The target was single-stranded DNA-binding protein from Bifidobacterium.

Target sequence: MSINEIKTTVFGFMGTQPARLGQPGTTPVCSFRLGSTPAYYDAAAGVWKRKSTTWLTVKAFRTLAVNALACLHKGDPVMVTGSLVTEEWTSDGQPHSSLVLVADGIGHDLARGQDTFTRIRSGTAPIDEGAAGADPWTTPLTSSPSETAPASSVPSAAERTPVGTSNAG

Starting nanobody, numbered sequentially: EVQLVESGGGLVQPGGSLRLSCAASGFNLYYNLISWVRQAPGKGLEWVATILEYLNDIDYVDSVKGRFTISRDNAKKSLYLQMNSLRAEDTAVYYCAKENNFEPGKFSRGQGTLVTVSS

Folding the sequences together gives this model.
Amino acid sequence: MSINEIKTTVFGFMGTQPARLGQPGTTPVCSFRLGSTPAYYDAAAGVWKRKSTTWLTVKAFRTLAVNALACLHKGDPVMVTGSLVTEEWTSDGQPHSSLVLVADGIGHDLARGQDTFTRIRSGTAPIDEGAAGADPWTTPLTSSPSETAPASSVPSAAERTPVGTSNAG
Amino acid sequence: EVQLVESGGGLVQPGGSLRLSCAASGFNLYYNLISWVRQAPGKGLEWVATILEYLNDIDYVDSVKGRFTISRDNAKKSLYLQMNSLRAEDTAVYYCAKENNFEPGKFSRGQGTLVTVSS
Repeated sequence: MSINEIKTTVFGFMGTQPARLGQPGTTPVCSFRLGSTPAYYDAAAGVWKRKSTTWLTVKAFRTLAVNALACLHKGDPVMVTGSLVTEEWTSDGQPHSSLVLVADGIGHDLARGQDTFTRIRSGTAPIDEGAAGADPWTTPLTSSPSETAPASSVPSAAERTPVGTSNAG
Repeated sequence: EVQLVESGGGLVQPGGSLRLSCAASGFNLYYNLISWVRQAPGKGLEWVATILEYLNDIDYVDSVKGRFTISRDNAKKSLYLQMNSLRAEDTAVYYCAKENNFEPGKFSRGQGTLVTVSS
């Protein structure tokens, strides 16, 4: 049981390809950069205006990581929900920190495009079939992601954040 | 910058034990995969074990299961590899390694520590 978790949902875009970390056959870990750029409509000027982009490192684990790696691509519009944490470390006697979003769920942002969903059953614990009217999606960390990558803006190879901060790891 | 320093290697007889240490700095260990890899003389790198503390997940290559145990000391920011029932084929330079979060296959590692298993 955890206390004082910062649970948040971030809408944004994939700044990098999702990276599969670790050896095949070990715990799947997926890491990518998520950029979120708030915007508002300025009715007086008749145009949309953008604020500064916030950059986060997203980490996903186990089944969510596997499905994210299969479904998500650089530039994709996504929503990510999870726990916002600070990774801290010391380098050359200097403290460093970075924000990491430890993902509980990831999806394409359907306000920006369409998906085709493929149900995944591998690695799923059995559902208790005695539950009347059971929600078929109550099984943890299964078959959530969809695959559709509509044309999105393609960020440059450099990340959108100009500040040289340490990675969340 | 990421730094990893391995220690604890030496010469042991078959059936003996050693405990390797890895002192890590320049990154946070908790959310990162950290691995032990080894390189036998004239061979390529072989993955040995990986720990992810956040999920308390530990994985081993089959050839060392039941003989090697990876662990961590949170207070000292160190990783350990307890190697028991050592065999001649375990002779190698052992490295502690951290993979780059955004460039799969790129690792940071130390100078390594030599383990020699011979009569």

All structures, and all gains, losses and neutral effects reported here, were computational estimates rather than measurements.

## Step 1: Asp57 to Tyr

The model indicated that mutating binder Asp57 to Tyr greatly weakened the interface. This CDR2 aspartate had hydrogen-bonded to and rested against target Thr27, and formed a salt bridge with target Arg62. The variant could not be placed reliably, plausibly because bulky, neutral tyrosine cannot replace that charge pairing.

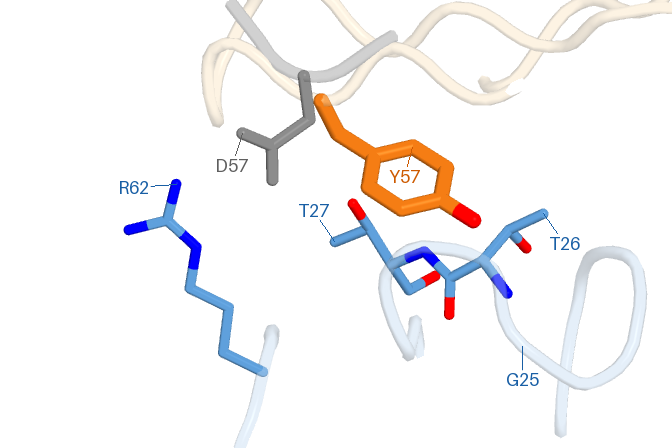
Asp57 to Tyr near target Thr27 and Arg62, with the old side chain gray, the new one orange and target residues blue. Here and below, any dashes link polar atoms that lie close in one sampled model; some don't hold up in repeat predictions, and the text doesn't count them.

## Step 2: Leu33 to Asp

The Leu33 to Asp variant was dropped, with far worse predicted binding. In CDR1, leucine had nestled against target Leu21 and Val29. No dependable pose emerged with aspartate, whose charge was probably costly to bury against these hydrophobic side chains.

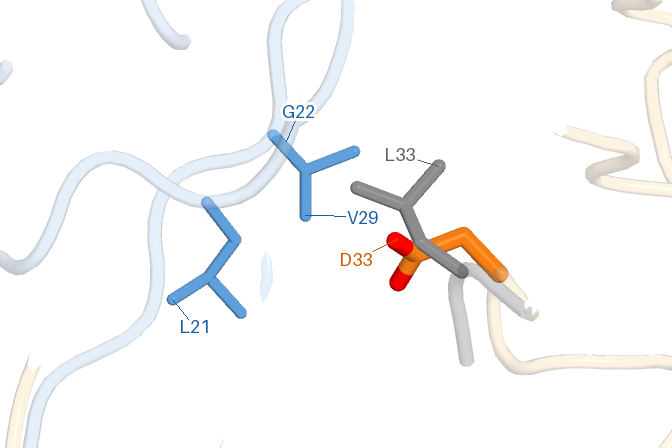
Leu33 to Asp beside target Leu21 and Val29.

## Step 3: Leu33 to Thr

Carrying Leu33 to Thr, the binder was predicted to bind worse than the running best. Threonine made no lasting target contact, probably being too short and polar to cover target Leu21 and Val29. The binder shifted, bringing its Leu52 against target Val29 but losing hydrogen bonds from its Asn28 and Tyr31.

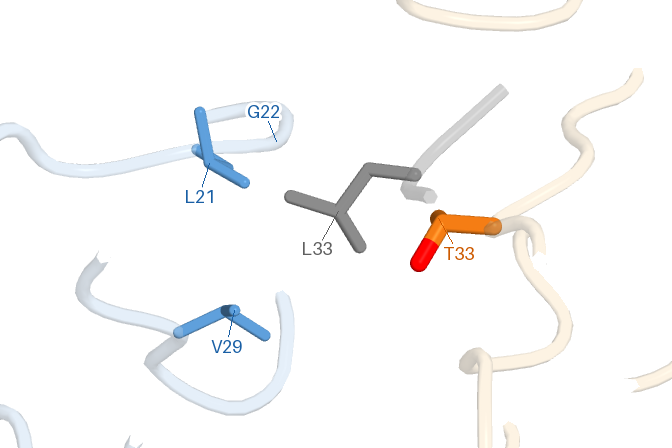
Leu33 to Thr with target Leu21, Gly22 and Val29.

## Step 4: Pro104 to Val

Under Pro104 to Val, the binder's computed affinity moved downward. The CDR3 proline had lain against target Ala19, whereas the variant's placement was uncertain. Since valine is also nonpolar, the ring's shape or its restraint of the loop may have mattered.

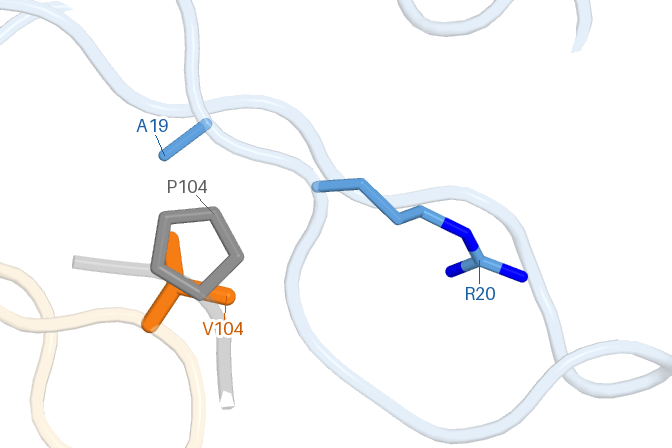
Pro104 to Val near target Ala19 and Arg20.

## Step 5: Phe102 to Leu

There was reason to expect that Phe102 to Leu made binding neither stronger nor weaker, and it was not kept. At this CDR3 position, leucine retained contact with target Phe32 and Arg33 but lost target Thr57. The pose shifted, and new hydrogen bonds from binder Leu55 and Asn101 may have compensated.

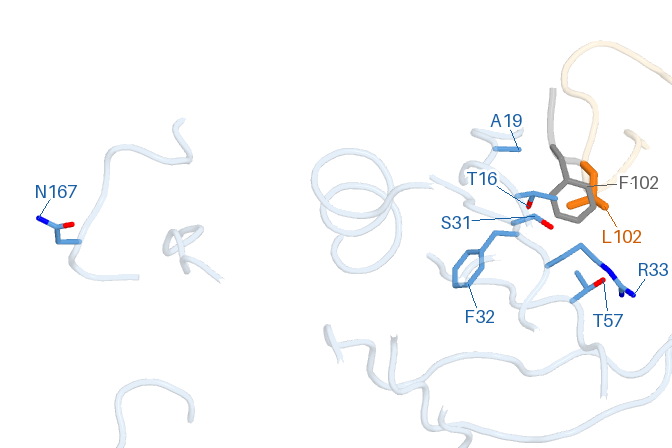
Phe102 to Leu among target Phe32, Arg33 and Thr57.

## Step 6: Asn101 to Leu

With Asn101 to Leu, modelled binding came out weaker than for the running best. This CDR3 residue kept its backbone hydrogen bond to target Ser31 and added packing against target Leu21 and Lys59. The extra contact did not explain the decline, although a nonpolar group beside the charged lysine may have been unfavorable.

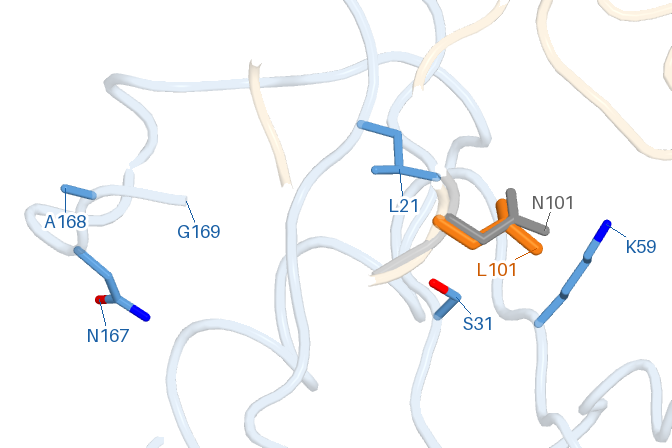
Asn101 to Leu near target Leu21, Ser31 and Lys59.

## Step 7: Leu52 to Ala

According to the model, Leu52 to Ala severely weakened the interface. The CDR2 leucine had pressed against target Phe61, and the variant had no trustworthy pose. Alanine's methyl group probably left a gap beside the aromatic ring.

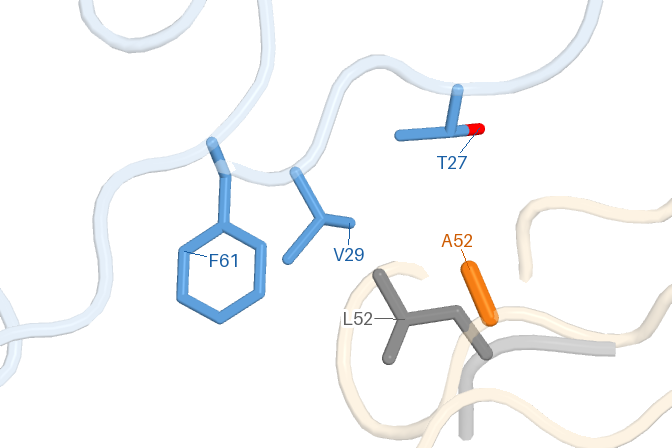
Leu52 to Ala beside target Val29 and Phe61.

## Step 8: Leu33 to Asn

The Leu33 to Asn variant was predicted to bind far worse and was discarded. Its position on the target remained unresolved. Asparagine is neutral, so charge alone could not account for the losses at this position; target Leu21 and Val29 appeared to need a hydrophobic partner.

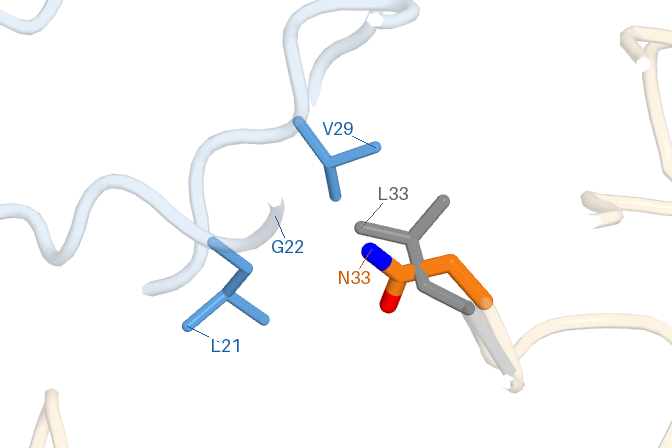
Leu33 to Asn near target Leu21 and Val29.

## Step 9: Asn32 to Val

Carrying Asn32 to Val, the binder was expected to bind worse than the running best, still the starting design. The CDR1 asparagine had hydrogen-bonded to target Lys59. Valine's side chain cannot do so, a possible cause that the variant's uncertain structure left unconfirmed.

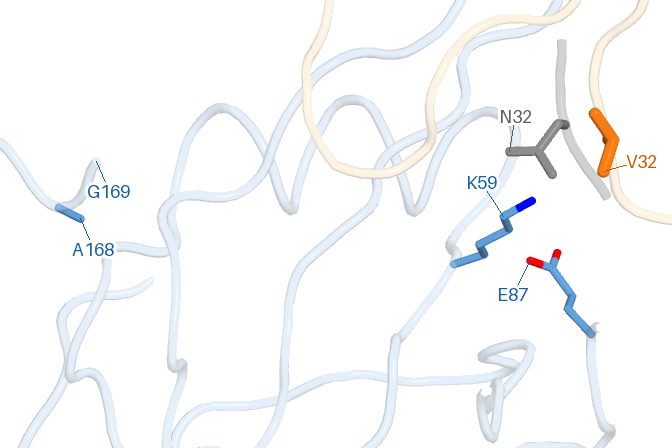
Asn32 to Val with target Lys59 and Glu87.

## Step 10: Phe27 to Trp

Under Phe27 to Trp, predicted affinity moved upward, and the variant became the running best. In CDR1, phenylalanine had only grazed target Trp89, whereas tryptophan lay against both target Glu88 and Trp89. Binder Asn28 and Tyr31 meanwhile gave up contacts nearby, so the source of the net gain was unclear.

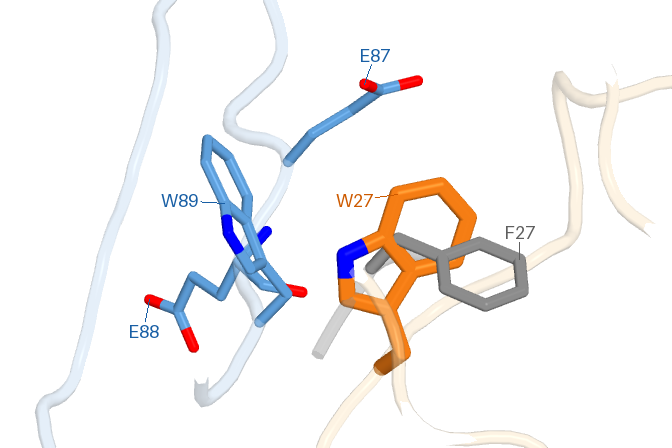
Phe27 to Trp beside target Glu88 and Trp89.

## Step 11: Leu55 to Val

There was reason to expect that Leu55 to Val made binding weaker. Both residues met target Phe61 and Arg62 from CDR2, and valine added a backbone hydrogen bond to that arginine, while binder Trp27 lost contact with target Glu88. The shorter side chain may have fitted less closely, but the contacts gave no clear explanation.

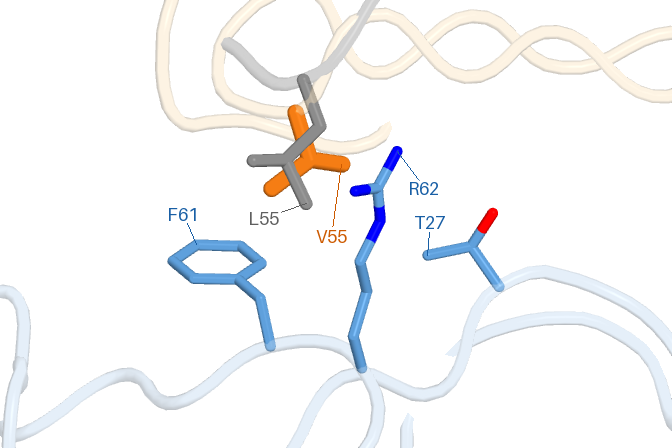
Leu55 to Val near target Phe61 and Arg62.

## Step 12: Trp27 to Gly

With Trp27 to Gly, computed binding came out about equal to the running best, which kept its tryptophan. Glycine scarcely reached target Glu88 and Trp89, but binder Val2 settled against the latter, perhaps compensating. The result argued against a simple need for bulk at position 27.

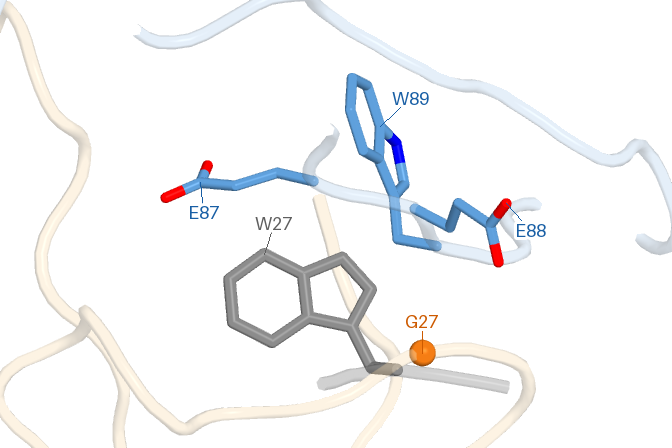
Trp27 to Gly with target Glu87, Glu88 and Trp89.

## Step 13: Asn101 to Thr

The model indicated that Asn101 to Thr strengthened the interface, and the mutation was carried forward with Trp27. Threonine preserved the backbone hydrogen bond to target Ser31 and added hydrogen bonds and packing with target Lys59 and Glu87. A compact side chain bearing a hydroxyl probably suited these charged neighbors better than asparagine or leucine. The pose also shifted, bringing binder Tyr31 onto target Phe61 and breaking the bond from binder Asn32 to target Lys59.

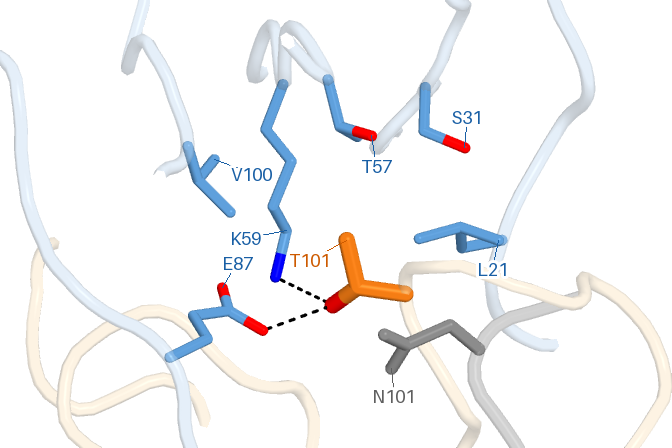
Asn101 to Thr among target Ser31, Lys59 and Glu87.

## Step 14: Asn100 to Thr

The Asn100 to Thr variant was dropped, as its predicted binding was much worse. Either residue at this CDR3 position merely brushed target Leu21. Nearby, binder Thr101 gained contact with target Thr57, and binder Phe102 lost target Glu87. These small changes did not explain so large a loss; asparagine may have supported the loop's conformation.

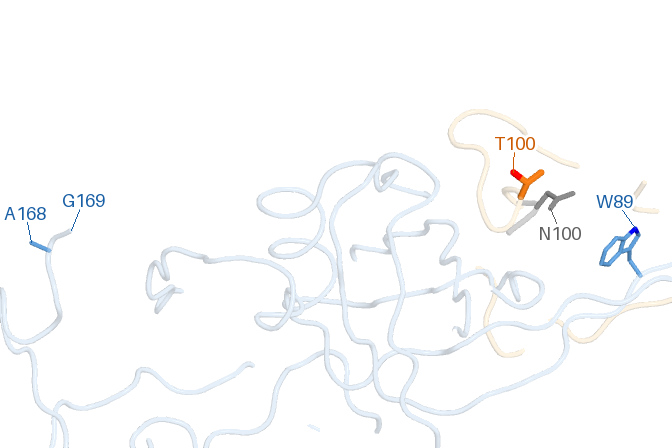
Asn100 to Thr with target Trp89, Ala168 and Gly169.

## Step 15: Ala97 to Gly

Carrying Ala97 to Gly, the binder was predicted to bind like the running best, and alanine was retained. Neither residue, at the base of CDR3, consistently touched the target. Contacts changed only modestly elsewhere, at binder Asp59 and Glu99.

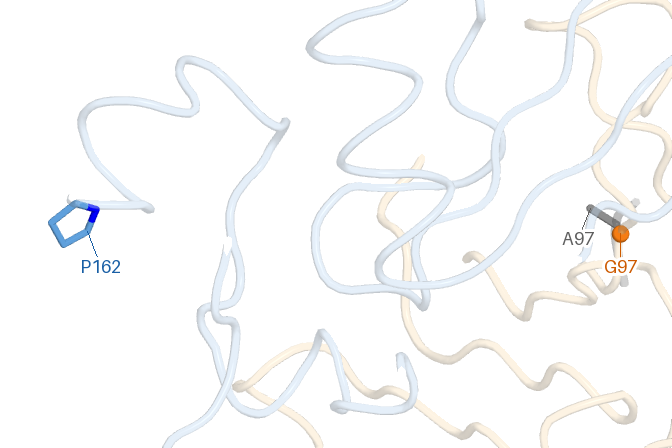
Ala97 to Gly with target Pro162.

## Step 16: Glu99 to Asp

Under Glu99 to Asp, computed affinity moved upward, and the mutation was kept. The CDR3 glutamate had leaned on target Leu21 and hydrogen-bonded to the backbone of target Gly22, whereas the shorter aspartate only skimmed target Leu21 and Lys59. The contacts did not account for the gain, though attraction to the lysine may have contributed.

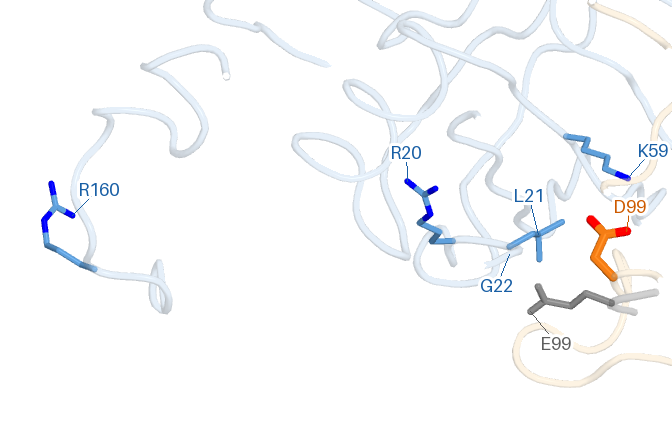
Glu99 to Asp near target Leu21, Gly22 and Lys59.

## Final design and target preferences

The best design combined Phe27 to Trp, Glu99 to Asp and Asn101 to Thr. It was predicted to bind far better than the start, with a confidently modelled interface.

Final sequence: EVQLVESGGGLVQPGGSLRLSCAASGWNLYYNLISWVRQAPGKGLEWVATILEYLNDIDYVDSVKGRFTISRDNAKKSLYLQMNSLRAEDTAVYYCAKDNTFEPGKFSRGQGTLVTVSS

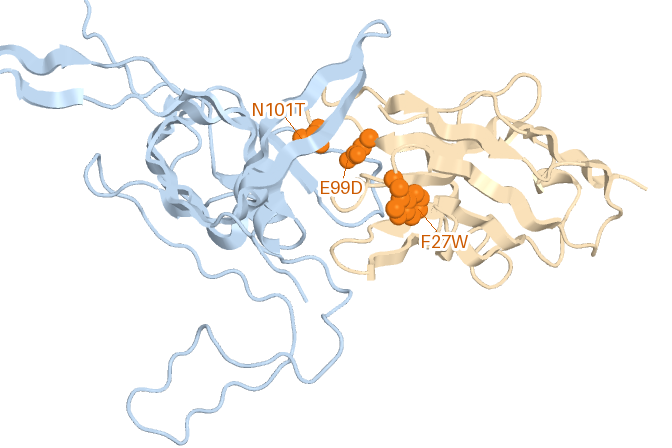
The final complex, with the target pale blue, the binder pale orange and the mutated side chains as orange spheres.

The predictions favored a hydrophobic center, with binder Leu33 against target Leu21 and Val29, and binder Leu52 and Leu55 against target Phe61. Binder Tyr31 and Tyr54 also met that ring but were never varied. Polar replacements at 33 and shorter side chains at 52 or 55 were disfavored.

Around this center, the predictions favored matched polar groups on the binder: an acidic residue at 57 for target Arg62, and threonine at 101 for target Lys59 and Glu87. The replacements to avoid near these charges were tyrosine at 57, leucine at 101 and, in the starting pose, valine at 32.

In CDR3, the model preferred Asp99, Asn100 and Pro104, although the first two hardly reached the target, so sparse contact did not make a position safe to change. Binder positions 27, 97 and 102 were more tolerant, each accepting a smaller residue with little change in predicted binding.